Target, a putative stress protein (general stress protein 26) from the Terrabacteria group: MLGVEIMTAQRVTWDVVLNHLRKRNFAVISTSDEAGTPHSAGVNYGVSGAGPEVVLYVMTRRHLRKARNVAQNPAVSLVVPLTRRLLWSLPPPTIQLNGQAEIVDWTDEDGTDVFEGFWIGRRILKAYQEFHRRGETRICFLKVTPDPVINTYMVGSSIWKLRTRMESGAAKVVNPRGRR

Starting design, a 70-residue minibinder: MDKEIEKEFKELAKSEEGFTEETKDDLYAFLQAFLDDNDDDDDEESERFLRFFLKDLKEFFEKRKKKKKR

A model of the two together, with the target as the first chain:
Amino acid sequence: MLGVEIMTAQRVTWDVVLNHLRKRNFAVISTSDEAGTPHSAGVNYGVSGAGPEVVLYVMTRRHLRKARNVAQNPAVSLVVPLTRRLLWSLPPPTIQLNGQAEIVDWTDEDGTDVFEGFWIGRRILKAYQEFHRRGETRICFLKVTPDPVINTYMVGSSIWKLRTRMESGAAKVVNPRGRR
Amino acid sequence: MDKEIEKEFKELAKSEEGFTEETKDDLYAFLQAFLDDNDDDDDEESERFLRFFLKDLKEFFEKRKKKKKR
């Protein structure tokens, strides 16, 4: 029976990428100021939507650097590390995406539903709710819509363990309706 | 100034019963994300947020301790 060899590899698909994104809640976001200078910061994020309509939500305040940058330049990138790095292992797997971010109000139902879906997100949301009660008016989400092409590095490692020599663990995941 | 709050977060993460390594990582990731966001807008409002968040966490875990005792 040779069926076992057929099961040895999986390609990185959009659904695989989405599954990984949903299981994490930390990313590094990059934004650009008016001079074009990039700024990077760690953020907590959550995922909303299904299939081709996925978006990511980041919670912040409008006067902070990432939100000010987005207000005048919606182009962002995110890097999502997928595993805690082991000291002896190769570079950890990542998902790397570009997208467009928009500022939405902190009461956006989809954004709040997303943050209620993970433990630290619920604590973050509770803290912002209290600050709103105390008069804070600048709370917002960054709603990030990913570009149709998402790059990955080493995402298939557990699936692609047979590919120990493949230094280019990079894979391009393309929406079938992507650029031509 | 922010160093005292950061120290309290780290002590909380080390001392609380029931913290898995994943939970500690979540707390550290949040703290890193929030402090990164305060580059040139590091203000009193951010410090008050962290103090409230720390207080909320302490109360949350205190309630869990009481439930375990009963």

The target site includes a helix spanning Trp119 to Arg134, strands carrying Phe26, Ala41 to Asn44 and Met59 to Arg61, and a basic stretch from His63 to Lys66. The binder meets it with its second and third helices. All structures and binding effects described here come from computation, not measurement. Each variant is made from the reference, the best design so far, and compared with it. Changes are always in the binder.

Changing aspartate 26 to valine, in the second helix, gives a variant predicted to bind worse than the starting design. The aspartate rests against target Trp119 and hydrogen bonds to it. Valine, whose side chain cannot form such a bond, contacts target Ile120 instead, and the binder shifts. Losing the polar contact may account for the decline.

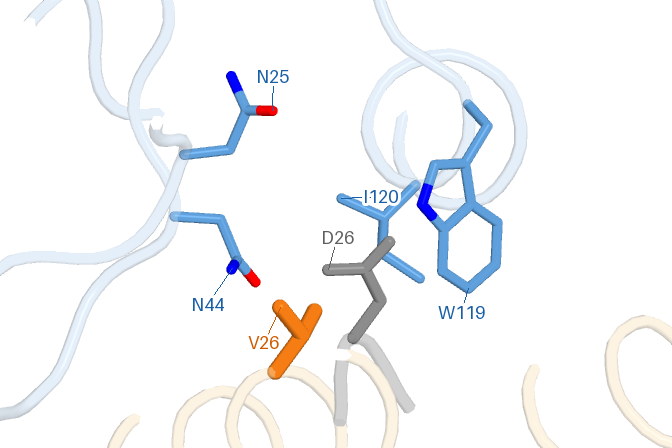
Aspartate 26 to valine near target Trp119 and Ile120, with the old side chain gray, the new one orange and target residues blue. Here and below, any dashes link polar atoms that lie close in one sampled model; only those that persist from model to model count as bonds in the text.

Alanine 33 to leucine, further along that helix, also ranks lower. Alanine sits against target Val43, whereas leucine only grazes target Gly42 and Lys66. Binder Asp36 also loses its contact with target Ala41 and its hydrogen bond to the Gly42 backbone, suggesting that leucine fits poorly against this strand.

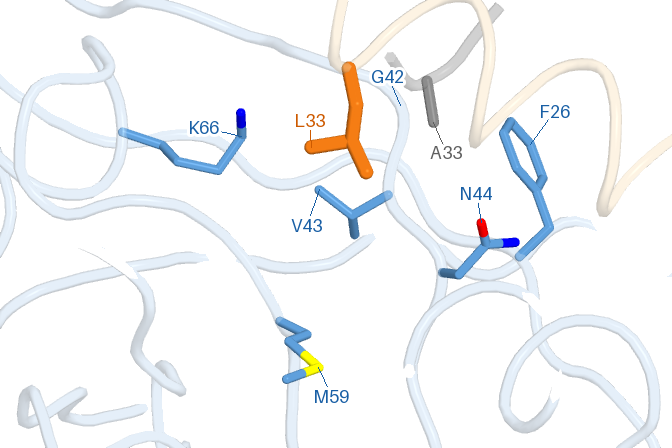
Alanine 33 to leucine, with target Gly42, Val43 and Lys66.

A variant combining leucine 27 to arginine, phenylalanine 34 to leucine and leucine 57 to arginine is disfavored by the calculation. The original leucines, on the second and third helices, touch target Trp119. Arg27 has no stable partner, Arg57 keeps Trp119 but loses target Arg123, and Leu34 trades a glancing contact with target Tyr128 for packing against Ile124. The binder shifts, and its Asp26 leaves Trp119. Added positive charge may suit this region poorly, though no change is isolated.

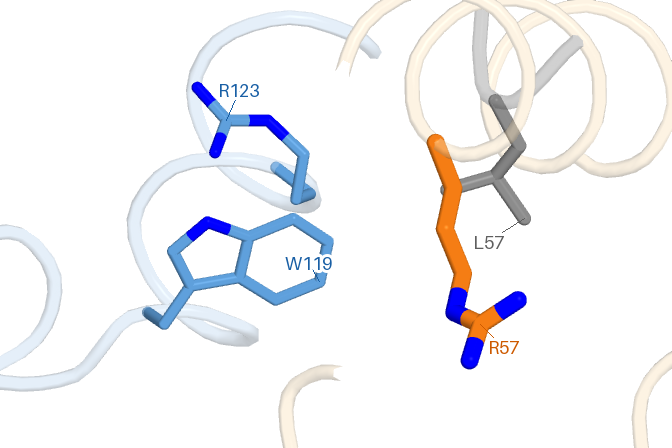
Leucine 57 to arginine, with target Trp119 and Arg123.

Together, alanine 33 to phenylalanine, phenylalanine 49 to tyrosine and phenylalanine 61 to asparagine come out behind in the prediction. As the binder repositions, residue 33 moves from target Val43 to Phe26. On the third helix, Tyr49 keeps target Tyr128 and Phe131, exchanges Ala127 for Arg61 and hydrogen bonds to Glu136. Binder residues 61 and 26 lose target Trp119, a possible contributor to the result.

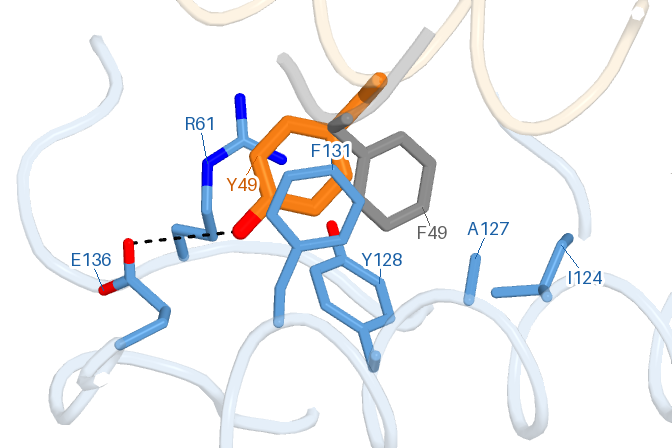
Phenylalanine 49 to tyrosine, with target Arg61, Tyr128, Phe131 and Glu136.

With phenylalanine 49 to lysine alone, the modelled interaction gets much weaker. The phenyl ring lies against target Ala127, Tyr128 and Phe131, a largely nonpolar patch that would probably accommodate a charge poorly. The calculation cannot place this variant reliably, so the lysine's contacts are unknown.

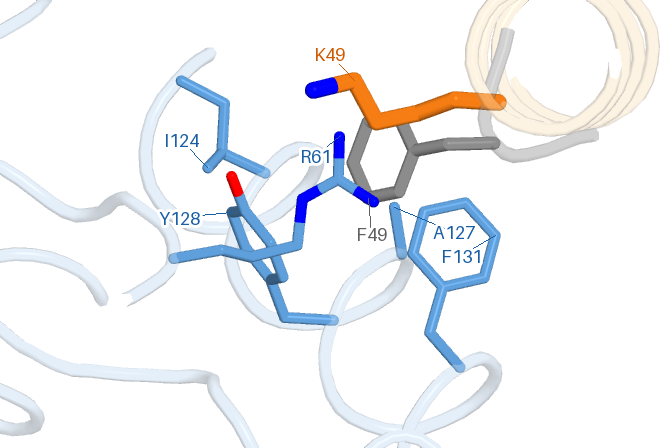
Phenylalanine 49 to lysine, with target Ala127, Tyr128 and Phe131.

Alanine 29 to asparagine, in the second helix, is predicted to bind far better, and this variant becomes the reference. Old and new side chains alike lie against target Phe26. The amide offers more surface and polarity than a methyl group, but the contacts do not explain so large a gain.

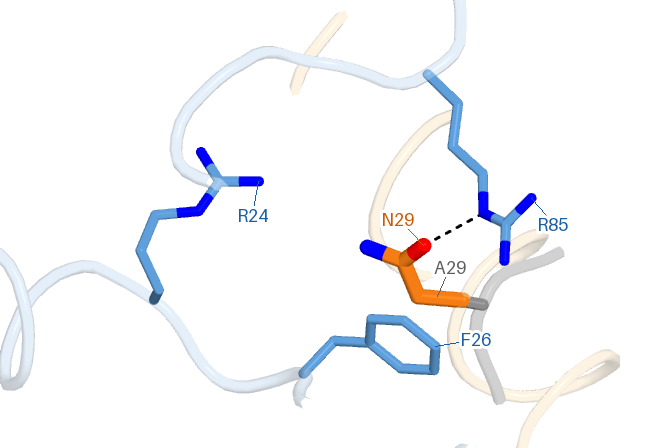
Alanine 29 to asparagine, with target Arg24, Phe26 and Arg85.

The next variant adds glutamate 22 to lysine, threonine 23 to glutamate and aspartate 26 to glutamine, all early in the second helix, and ranks lower. Residue 22 loses a faint contact with target Arg84, while Glu23 settles against Trp119, which threonine only brushes. Gln26 exchanges the aspartate's hydrogen bonds to target Asn25 and Trp119 for bonding to the Ile120 backbone. Binder Phe60 and Phe61 also lose target Arg123 and Trp119, respectively, so the cost may be spread over several positions.

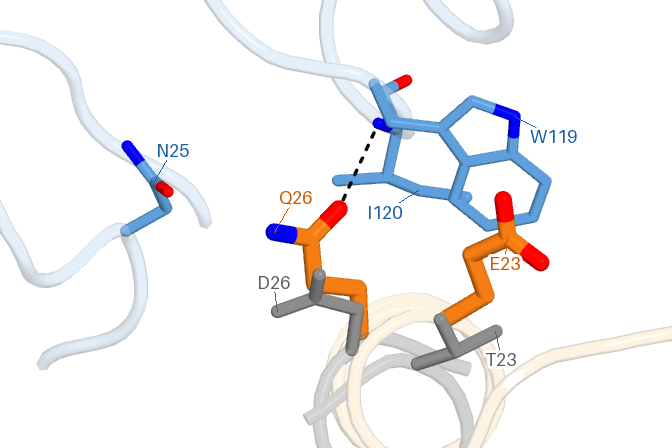
Aspartate 26 to glutamine and threonine 23 to glutamate, with target Asn25, Trp119 and Ile120.

The calculation strongly disfavors alanine 33 to glutamine. In this reference alanine contacts target Phe26 and Val43; glutamine contacts Gly42 and Val43 and hydrogen bonds to the Asn44 backbone. Binder Asp26 meanwhile loses its bond to target Asn25. Fitting the longer side chain into these surroundings may cost more than the new bond returns.

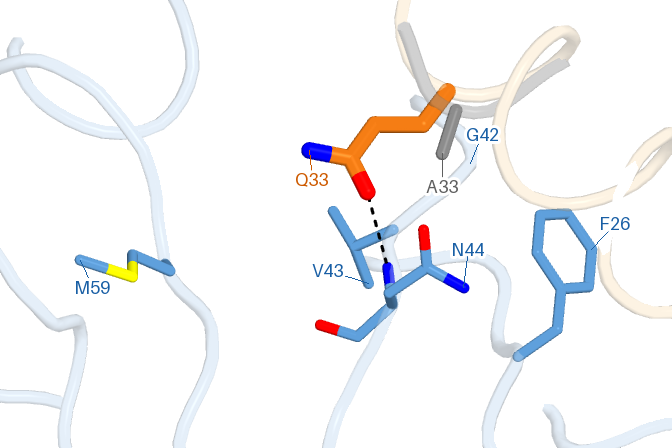
Alanine 33 to glutamine, with target Phe26, Gly42, Val43 and Asn44.

On its own, aspartate 26 to glutamine is predicted to bind worse. Glutamine retains the packing and hydrogen bond with target Trp119 but gives up Asn25 and Ile120. Taken with the valine result, this suggests that a short, acidic side chain suits the position.

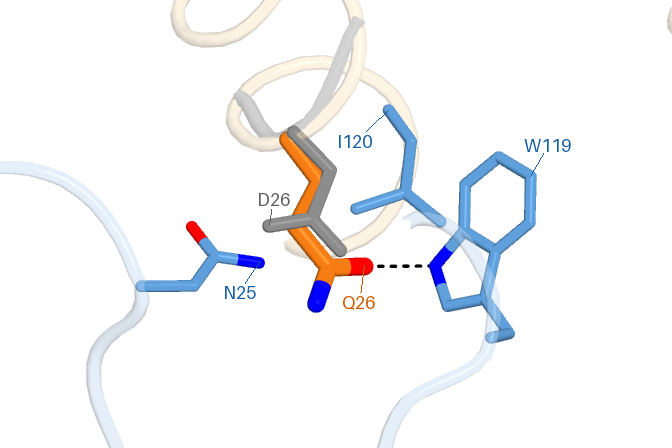
Aspartate 26 to glutamine, with target Asn25, Trp119 and Ile120.

Combining aspartate 26 to glutamine, alanine 33 to glutamine and aspartate 56 to leucine puts the design far behind in the prediction. Gln33 hydrogen bonds to target Asn44 and the Met59 backbone, but Gln26 loses target Asn25 and Trp119. On the third helix, Leu56 touches target Lys126 and Ala127 and cannot replace the aspartate's salt bridges to Arg123 and Lys126. The leucine's share is unclear, since each glutamine is already disfavored alone.

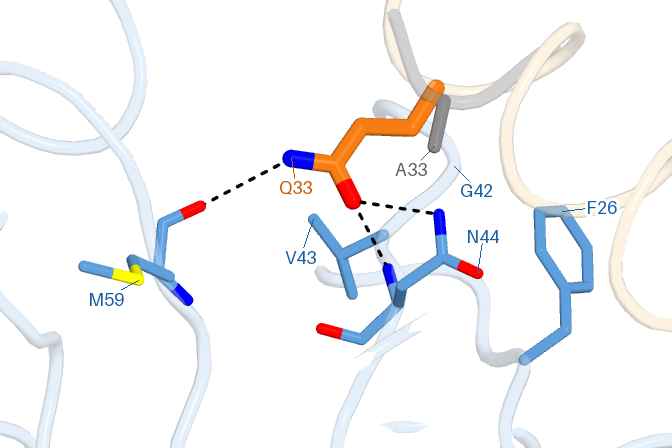
Alanine 33 to glutamine, with target Gly42, Val43, Asn44 and Met59.

A third-helix variant with phenylalanine 49 to tyrosine, phenylalanine 52 to histidine and phenylalanine 53 to leucine ranks much lower. Tyr49 hydrogen bonds to target Arg61 and Glu136 but leaves Ala127 and Tyr128. His52 keeps the old partners, target Ala127, Glu130 and Phe131, while Leu53 contacts Ala127 in place of Ile120, Arg123 and Ile124. Poorer nonpolar coverage of the target helix is a plausible joint cause.

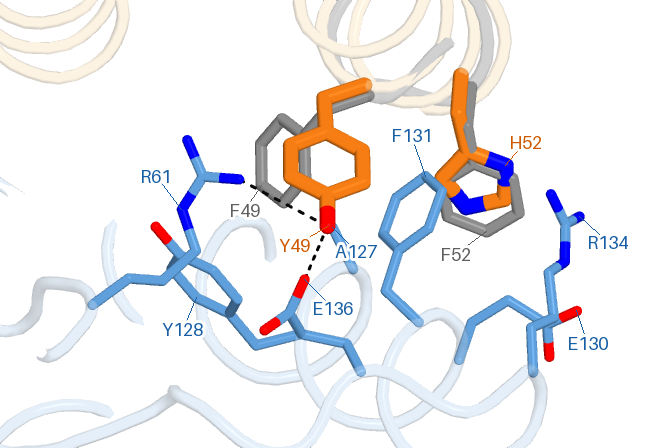
Phenylalanine 52 to histidine and phenylalanine 49 to tyrosine, with target Arg61, Ala127, Phe131 and Glu136.

Arginine 48 to tryptophan, phenylalanine 53 to tryptophan and phenylalanine 61 to methionine, on the same helix, make the modelled interaction far weaker. Trp48 adds target Glu130 and Arg134 to the arginine's contact with Phe131. However, Trp53 swaps target Ile124 for Ala127, Met61 loses target Trp119, and binder Phe52 loses Phe131. The larger rings may disturb existing packing, though their effect cannot be separated from the methionine's.

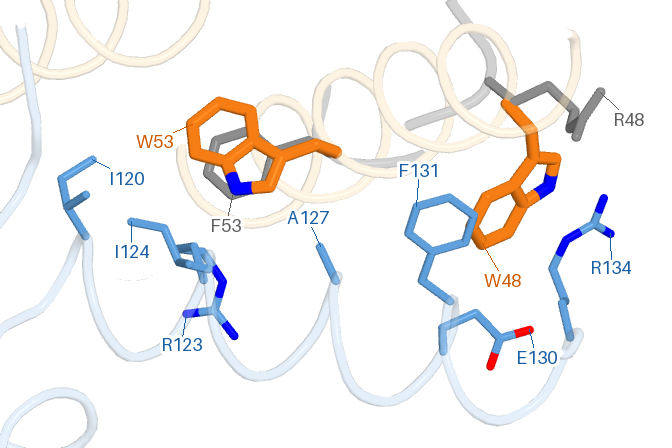
Phenylalanine 53 to tryptophan and arginine 48 to tryptophan, with target Ile120, Ile124, Phe131 and Arg134.

Threonine 23 to glutamate alone leaves the prediction about level and is not kept. Glu23 meets target Trp119 more fully than threonine does, and binder Phe19 joins it, while binder Phe61 loses Trp119 and Phe60 loses target Arg123. These gains and losses may cancel.

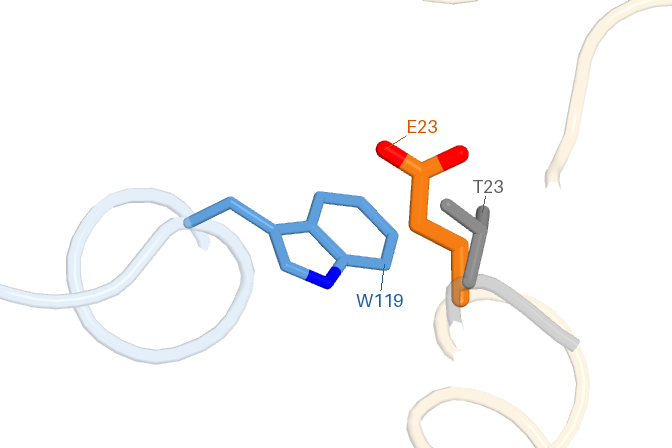
Threonine 23 to glutamate, with target Trp119.

The combination of phenylalanine 30 to valine, alanine 33 to glutamine and phenylalanine 52 to isoleucine is favored by the calculation and becomes the reference. Val30, on the second helix, preserves contact with target Ile120 and Ile124. Ile52 keeps target Ala127, Glu130 and Phe131 and adds Arg134. Gln33 lies along target Gly42 and Val43, hydrogen bonding to the Asn44 side chain and the backbones of Asn44 and Met59, and the backbone of binder Asn29 also bonds to Asn44. Because Gln33 alone is strongly disfavored, its companions evidently matter. The smaller Val30, a helical turn away, may let it settle against the strands, but no variant isolates that effect, and similar glutamine bonds appear in an earlier disfavored combination.

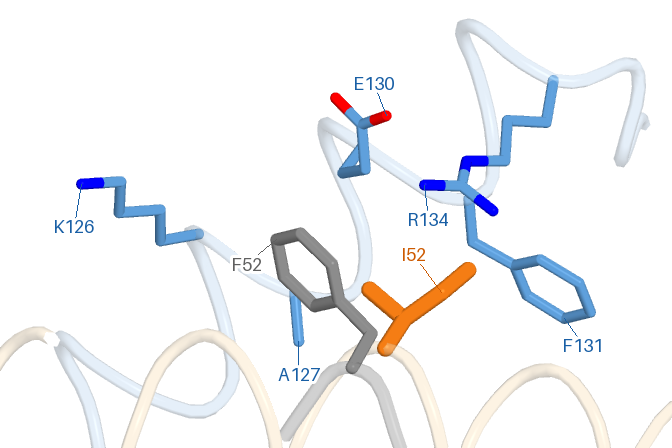
Phenylalanine 52 to isoleucine, with target Ala127, Glu130, Phe131 and Arg134.

Glutamate 22 to lysine ranks about the same as this new reference and is not carried forward. The glutamate has no lasting partner, whereas lysine touches target Arg84. Binder Asp25 loses its salt bridge to target Arg24, perhaps offsetting any benefit.

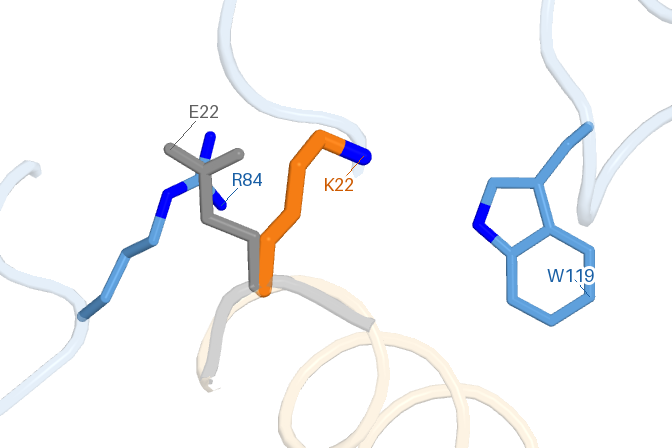
Glutamate 22 to lysine, with target Arg84 and Trp119.

Predicted binding is essentially unchanged by glutamate 45 to serine, early in the third helix, so the reference stands. Serine removes a negative charge close to target Glu136 and hydrogen bonds to target Arg61 and His63. These contacts look helpful and do not explain the lack of gain.

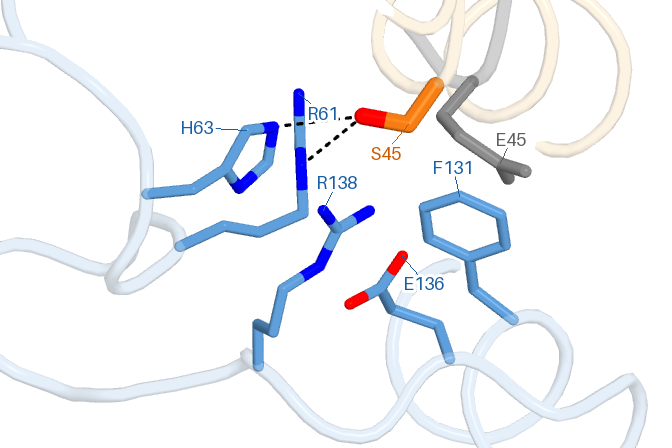
Glutamate 45 to serine, with target Arg61, His63 and Glu136.

Threonine 23 to glutamate, glutamate 45 to serine and lysine 55 to glutamate together come out about even in the prediction and are not retained. Residue 23 stays against target Trp119, and residue 55, on the third helix, has no stable partner in either form. Ser45 again removes the charge near target Glu136, here bonding to Arg61 and touching Phe131. Possibly in counterbalance, binder Arg48 approaches the like-charged target Arg138, and binder Asp25 and Phe61 lose their contacts.

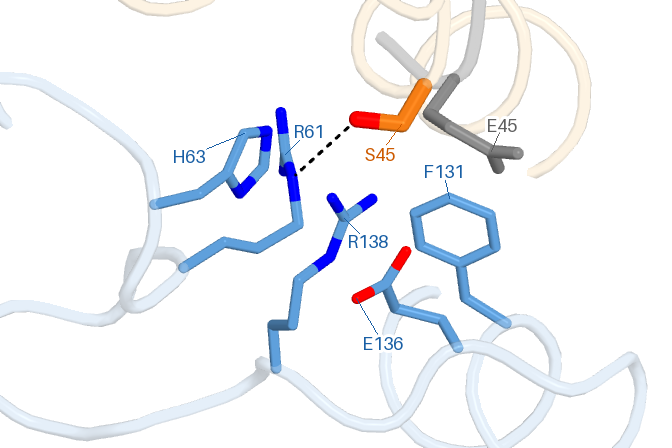
Glutamate 45 to serine, with target Arg61, Phe131, Glu136 and Arg138.

The best design carries alanine 29 to asparagine, phenylalanine 30 to valine, alanine 33 to glutamine and phenylalanine 52 to isoleucine. It is predicted to bind far better than the starting design, and its interface is modelled with confidence.

Final sequence: MDKEIEKEFKELAKSEEGFTEETKDDLYNVLQQFLDDNDDDDDEESERFLRIFLKDLKEFFEKRKKKKKR

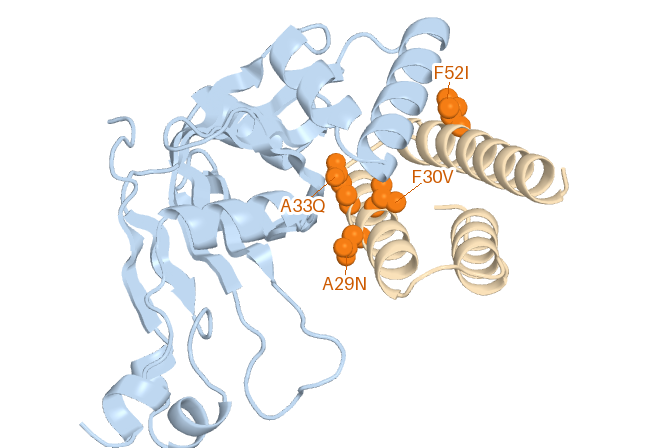
The final complex, with the target pale blue, the binder pale orange and side chains that differ from the start as orange spheres.

The predictions favor a binder that covers the target helix with nonpolar side chains and offers polar groups to the strands and basic residues. Binder Phe49 lies on target Ala127, Tyr128 and Phe131, Phe53 lies on Arg123, Ile124 and Ala127, and binder Leu27, Leu57, Phe60 and Phe61 gather around target Trp119. Binder positions 30 and 52 can be aliphatic, at least alongside Gln33. The calculation prefers asparagine to alanine at 29, against target Phe26, and aspartate to valine or glutamine at 26, against Trp119. Glutamine at 33 is favored only in the variant that also has Val30 and Ile52. Binder aspartates 25, 37, 41 and 56 pair with the target's arginines and lysines, though none is tested alone.

The predictions argue against lysine at binder position 49, against leucine or glutamine at 33 as a lone change, and against the combinations that replace Phe53 or strip nonpolar contacts from target Trp119. The changes tried alone at binder positions 22, 23 and 45 make little difference, and added hydrogen bonds do not by themselves ensure stronger predicted binding.